Design review of an antibody Fv against a Rhodococcus DUF3263 protein

The target is a DUF3263 domain-containing protein from an unclassified Rhodococcus: MRNSTEDAMLLDFAAQWEPYGGPEASEIFLRFGIGRGEFRARVHRALIRTGAVDMDINVYRSLLRYATG

The starting Fv, numbered sequentially along each chain, is: VH: EVQLVESGGGLVQPDGSLRLSCAVSGYSVSDIPLLNWIRQTPGKGLEWVASVYGGSNTNYNPSVKGRITISRDGSKNTFYLQMNSLRAEDTAVYYCAKPSPTSGGMALDVWGQGTLVTVSS VL: DIQLTQSPSSLSASVGDRVTITCRASKSLKLVSQNYLNWYQQKPGRAPKLLIYAASSLQSGVPSRFSGSGSGTDFTLTISSLQPEDFATYYCQQSVNPHWTFGQGTKVEIK

This is the structural model for those sequences.
Amino acid sequence: MRNSTEDAMLLDFAAQWEPYGGPEASEIFLRFGIGRGEFRARVHRALIRTGAVDMDINVYRSLLRYATG
Amino acid sequence: EVQLVESGGGLVQPDGSLRLSCAVSGYSVSDIPLLNWIRQTPGKGLEWVASVYGGSNTNYNPSVKGRITISRDGSKNTFYLQMNSLRAEDTAVYYCAKPSPTSGGMALDVWGQGTLVTVSS
Amino acid sequence: DIQLTQSPSSLSASVGDRVTITCRASKSLKLVSQNYLNWYQQKPGRAPKLLIYAASSLQSGVPSRFSGSGSGTDFTLTISSLQPEDFATYYCQQSVNPHWTFGQGTKVEIK
């Protein structure tokens, strides 16, 4: 179960805040104990691991844009 | 402990203007990533009005767009809702509310007590 | 806009009863794995109080007799054993996109 549960938590948190410019650094630190840059990198890796198969394509594209921008 | 206190409500004539305040204590307004105004009309329930986020970015319900402006003032630790061209349907109790940084995101767990705006006929 | 329809609009119940309120959304409220449906309690003259967030997560300080369930478009708030302080109006709310909408409310009254 390592990373699949954390992947979902990361992706949900990013997806929820993406319409507002992404999560604030202080919120990322409180929740995950990491910086904004590392958070973006983890979101990107989680997208690669999960793909778009079970995710709305517009949500997937928004997350990819957030992770790579 | 974060507290929100609304003020500035009252009786106003149609086409009038009114500015509501949401004073914040226990937290800096600059550290609130998303602040929202929600209104409730007697018998109609709850309606989202406006949000301010990421400095000066704003979202508005189409029903109020063009007539309402949300802003913040760090020196007074206060958010504002400027209401113009008021109509009878704007009569409501107005709340400011914010989500907390808990899991599950955008649920509104901090609310003010509300301030009543009455637009006379 | 995502429409939320609550059922019933009102109900009468006795202390100790099990109460069930439903909320149906016109579109799915799921983003990745979580459902962005929240439940609030409101008493007359007071602001709404958060009970349940993300469909099934109990807010801190809320009694365990409150529970939420459901996914996608169909959600339920359950009060397992109604207490005198639970007579109030209950609202569902979606937070899946920035244009938040609320259900019309369910008033729970004493029988």

All structures and binding effects are computed, not measured, and may be mistaken.

Trial 1 mutates VH Tyr53 to Leu and VL Val32 to Ile. The tyrosine rests on target Tyr20, the valine on target Leu11, Asp12 and Met55. In prediction, the pair appears detrimental to binding, and the starting design remains the current lead. Both replacements keep those partners, so their own contacts do not explain the decline, though VH Pro33 loses target Glu24 and VH Pro101 loses target Arg31.

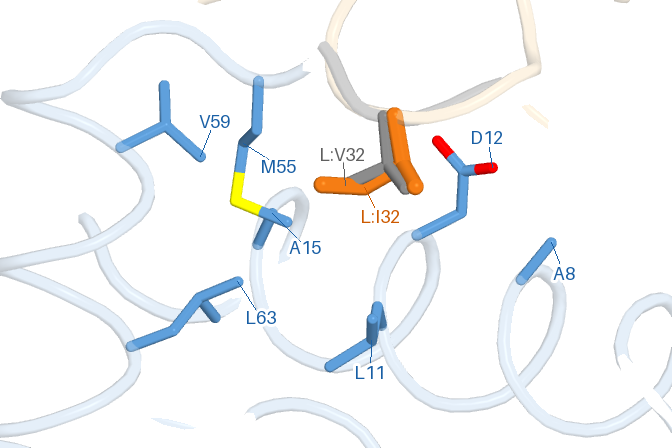
VL Val32 to Ile, with the old side chain gray, the new one orange, and target residues including Leu11, Asp12 and Met55 blue. In every panel, a dashed line is a polar contact in that particular model; the text follows the consensus of the predictions, so the two can differ.

Trial 2 mutates VH Pro101 to Arg and VH Thr102 to Gly. Both original backbones hydrogen-bond to target Arg31, and the proline touches target Glu27. Predicted affinity improves, making this variant the current lead. The arginine forms a salt bridge with target Glu27 and lies against Leu30, while the glycine backbone bonds to the same glutamate. Charge pairing and a more adaptable backbone may both help.

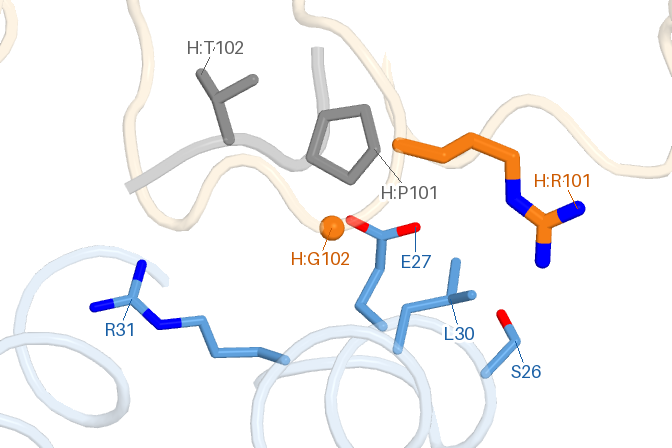
VH Pro101 to Arg and Thr102 to Gly, beside target Glu27, Leu30 and Arg31.

Trial 3 mutates VH Pro33 to Ser, Tyr53 to Arg and Gly102 to Ser. The proline touches target Trp17 and Glu27, the tyrosine target Tyr20, and the glycine target Glu27. The computed verdict is neutral for binding, and the current lead stays. VH Arg53 gains backbone hydrogen bonds and a salt bridge to target Glu27, but VH Arg101 loses its own bridge, suggesting an even trade.

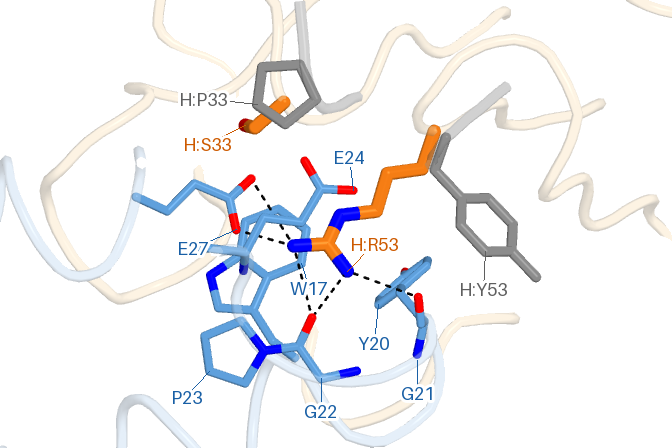
VH Tyr53 to Arg and Pro33 to Ser, near target Trp17, Tyr20 and Glu27.

Trial 4 mutates VH Gly104 to Ile and VH Met106 to Ile. The glycine only grazes target Gln16 and Arg31, while the methionine spans target Gln16, Trp17 and Tyr20. The current lead is outperformed in predicted binding, so both mutations carry forward. VH Ile104 nestles against target Met9, Phe13 and Arg31, and VH Ile106 keeps target Gln16 and Trp17. Covering a nonpolar patch that glycine leaves open probably helps, as may new contacts from VH Tyr53 to target Trp17 and Glu24.

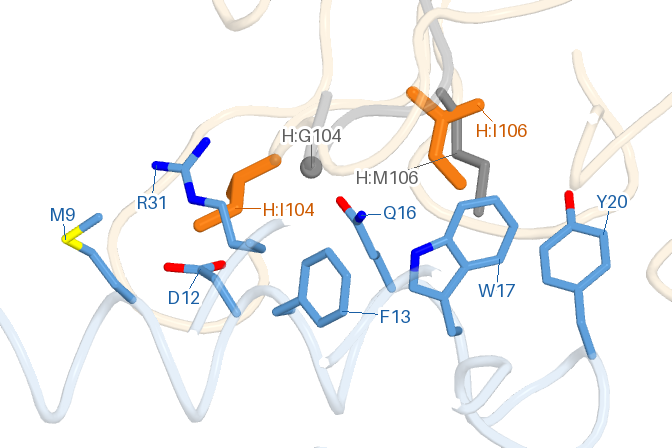
VH Gly104 to Ile and Met106 to Ile, with target Met9, Phe13, Gln16 and Trp17.

Trial 5 mutates VH Leu34 to Val and VH Ile106 to Arg. The leucine contacts target Trp17 and Tyr20, the isoleucine target Gln16 and Trp17. The pair greatly weakens modelled binding and is dropped. The shorter valine misses target Tyr20, and VH Ile104 loses target Met9. The arginine bonds to the backbone of target Gln16, but partly burying its charge may cost more than that repays.

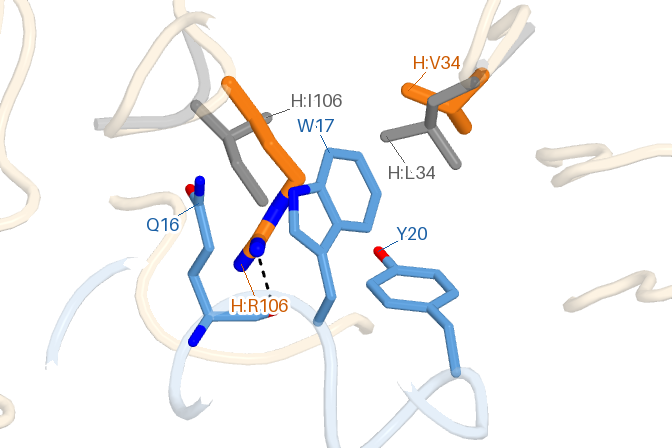
VH Ile106 to Arg and Leu34 to Val, against target Gln16, Trp17 and Tyr20.

Trial 6 mutates VH Gly102 to Val and VL Val32 to Glu. The glycine backbone bonds to target Glu27 and Arg31, and VL Val32 sits against target Leu11, Asp12 and Met55. The combination appears severely detrimental to predicted binding and is discarded. The variant cannot be placed reliably on the target, so its contacts are unknown. Plausibly, glutamate is repelled by target Asp12, and valine strains the VH loop.

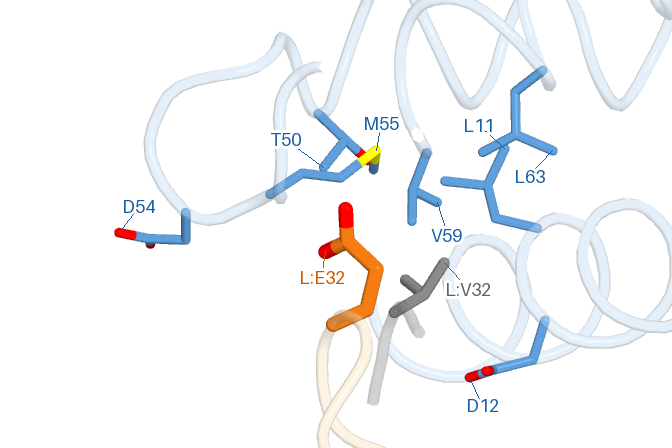
VL Val32 to Glu, overlaid on the earlier pose near target Leu11, Asp12 and Met55.

Trial 7 mutates VL Ser33 to Ala and VL Tyr36 to Phe. Both original hydroxyls hydrogen-bond to target Asp12, and the tyrosine's also to target Gln16. Predicted affinity holds steady, and the current lead is retained. The alanine keeps a backbone bond to target Asp12 and the phenylalanine still leans on target Gln16, suggesting that the hydroxyls add little.

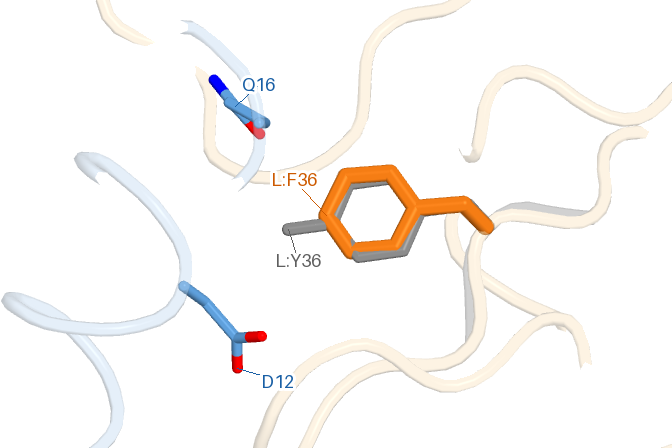
VL Tyr36 to Phe, beside target Asp12 and Gln16.

Trial 8 mutates VH Pro33 to Ile, VH Tyr53 to Thr and VL Tyr36 to Leu. The proline meets target Glu27, the VH tyrosine target Trp17, Tyr20 and Glu24, and the VL tyrosine target Asp12 and Gln16. The predicted verdict is neutral, so none is kept. The threonine retains only target Tyr20, and the leucine hardly reaches the target. The isoleucine adds target Trp17 and the backbones of VH Gly54 and Gly55 bond to target Glu24, which may compensate.

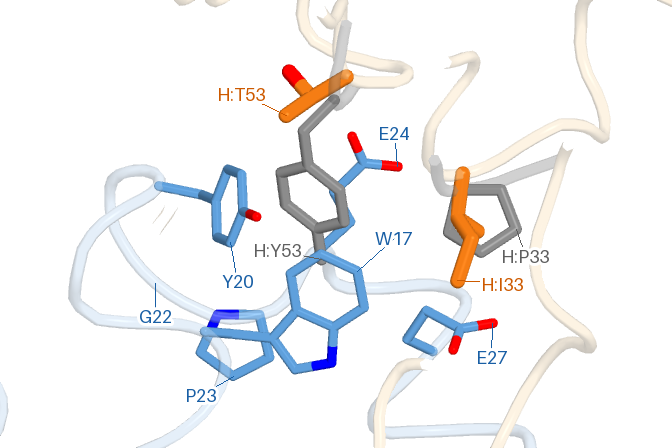
VH Tyr53 to Thr and Pro33 to Ile, near target Trp17, Tyr20, Glu24 and Glu27.

Trial 9 mutates VL Val32 to Trp, Ser33 to Lys and Pro98 to Asp. The valine and serine both engage target Asp12, and the proline lies on target Pro19 and Tyr20. The current lead remains by far the better predicted binder. The tryptophan spreads to target Ala8, Thr50 and Ala52 but gives up Asp12, perhaps because it is too large. The lysine adds target Ala8, and the aspartate keeps the proline's partners, whose rings may suit a charge poorly.

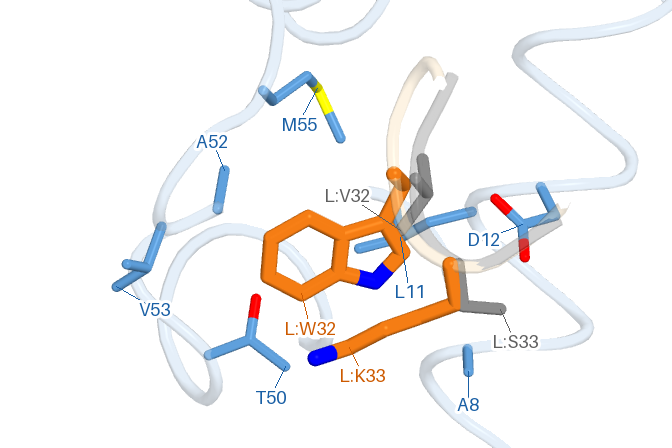
VL Val32 to Trp and Ser33 to Lys, among target Ala8, Leu11, Asp12 and Met55.

Trial 10 mutates VH Ser100 to Leu, VL Lys30 to Arg and VL Gln34 to Phe. Of the originals, only the glutamine has a steady partner, target Asp12. Together they strengthen predicted binding, and all three join the current lead. The phenylalanine keeps that partner and adds target Ala8 and Met9, the arginine bonds to the backbone of target Asp54, and the leucine just brushes target Glu27. Added nonpolar packing and the new bond are likely contributors, though their shares cannot be separated.

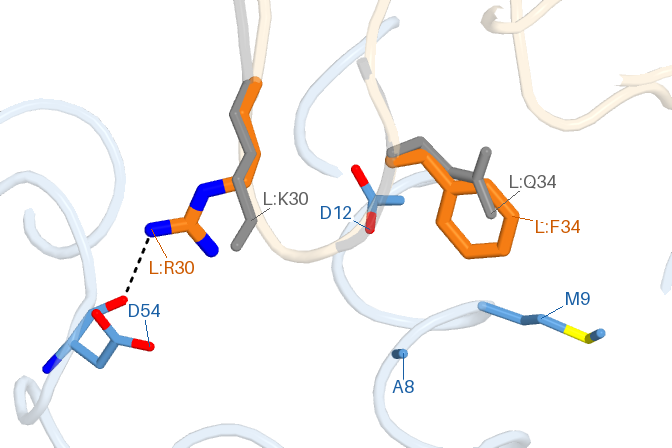
VL Gln34 to Phe and Lys30 to Arg, with target Ala8, Met9, Asp12 and Asp54.

Trial 11 mutates VL Phe34 to Pro and VL Tyr36 to Arg. The phenylalanine covers target Ala8, Met9 and Asp12, and the tyrosine bonds to target Asp12 and Gln16. The pair appears highly detrimental to computed binding and is set aside. The arginine forms a salt bridge with target Asp12, but the proline, lacking an amide hydrogen, loses the backbone bond there along with the packing. Those losses probably outweigh the bridge.

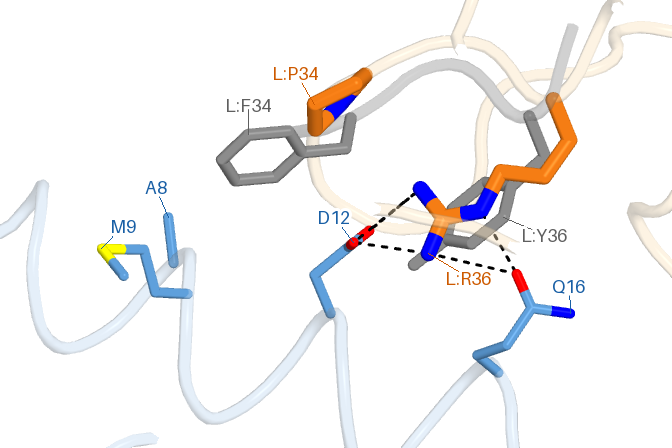
VL Tyr36 to Arg and Phe34 to Pro, near target Met9, Asp12 and Gln16.

Trial 12 returns VH Gly102 to Thr and VL Arg30 to Lys. The glycine bonds to target Glu27 and Arg31, the arginine to target Asp54. Expected affinity declines, and the current lead stands. The threonine only skims target Arg31 and the lysine finds no lasting partner, so lost hydrogen bonds at either site could be responsible.

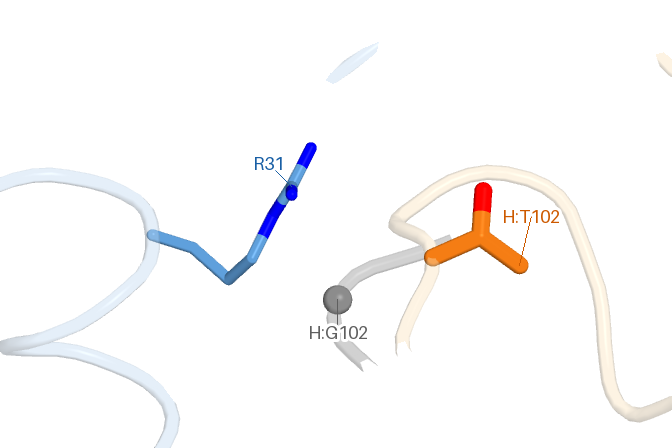
VH Gly102 to Thr beside target Arg31, with the earlier binder overlaid on the new pose.

Trial 13 mutates VL Ser33 to Lys and VL Tyr36 to Phe. The serine backbone bonds to target Asp12, the tyrosine to target Asp12 and Gln16. The modelled verdict is neutral for binding, and neither is adopted. The lysine keeps the backbone bond and reaches target Thr5 and Ala8, while the phenylalanine touches the tyrosine's partners without hydrogen bonds. This tolerance suggests that the lysine is not the main problem in trial 9.

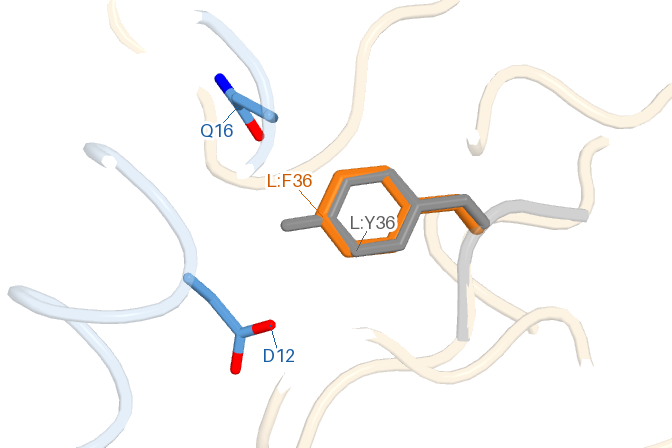
VL Tyr36 to Phe, with target Asp12 and Gln16.

Trial 14 mutates VH Gly102 to Phe and VL Tyr36 to Asp, replacing partners of target Glu27 and Arg31, and of target Asp12 and Gln16, respectively. The current lead stays the better predicted binder. The phenylalanine touches target Leu30 but forfeits the glycine's backbone bonds, and VH Arg101 loses its packing, possibly through crowding. The aspartate retains only a bond to target Gln16 and may be repelled by target Asp12.

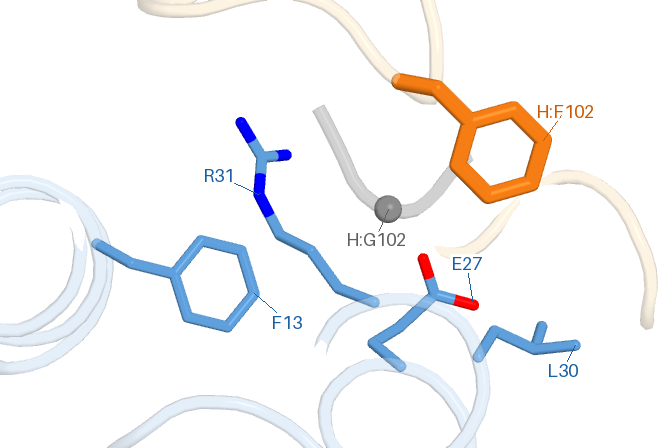
VH Gly102 to Phe, near target Phe13, Glu27, Leu30 and Arg31.

Trial 15 mutates VH Gly54 to Lys and VL Ser33 to Tyr. The glycine scarcely meets target Glu24, and the serine backbone bonds to target Asp12. The pair leaves predicted binding essentially unchanged and is not kept. The lysine lies along target Glu24, and the tyrosine adds target Ala8 while preserving the backbone bond. These additions may be too exposed to matter.

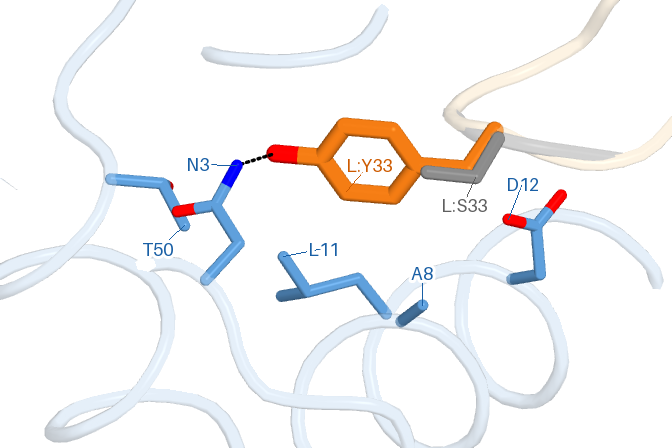
VL Ser33 to Tyr, near target Ala8, Leu11 and Asp12.

The best design overall comes from trial 10, with a confidently modelled interface and far better predicted binding than the start. It carries VH Leu100, Arg101, Gly102, Ile104 and Ile106, and VL Arg30 and Phe34.

Its sequence is: VH: EVQLVESGGGLVQPDGSLRLSCAVSGYSVSDIPLLNWIRQTPGKGLEWVASVYGGSNTNYNPSVKGRITISRDGSKNTFYLQMNSLRAEDTAVYYCAKPLRGSIGIALDVWGQGTLVTVSS VL: DIQLTQSPSSLSASVGDRVTITCRASKSLRLVSFNYLNWYQQKPGRAPKLLIYAASSLQSGVPSRFSGSGSGTDFTLTISSLQPEDFATYYCQQSVNPHWTFGQGTKVEIK

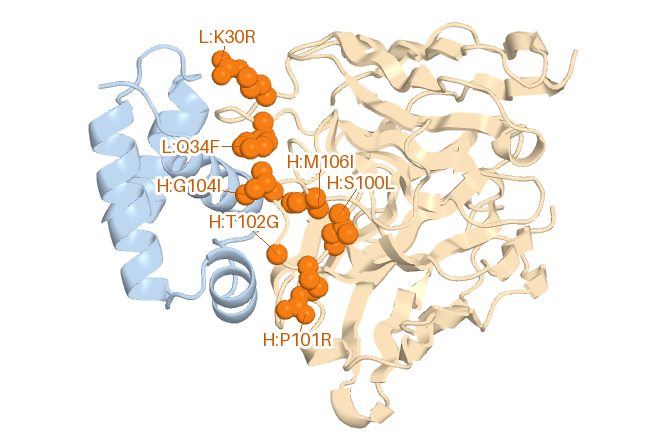
The final complex, with the target pale blue, the binder pale orange and side chains that differ from the start as orange spheres.

No mutation is tested alone, so the preference at each position is an inference. In VH, the predictions favor Arg101 paired with target Glu27, followed by a small residue at 102, such as glycine, whose backbone bonds to target Glu27 and Arg31. They also favor nonpolar side chains at VH 104, against target Met9 and Phe13, and at VH 34 and 106, around target Trp17. In VL, they favor backbone bonds from positions 32 to 34 to target Asp12, with a compact valine at 32, an aromatic ring at 34 and Arg30 reaching target Asp54.

VL 33 accepts varied side chains, and VL 36 tolerates Phe or Leu. The predictions argue against branched or bulky residues at VH 102, larger or acidic ones at VL 32, proline at VL 34, and charge at VH 106 or VL 36.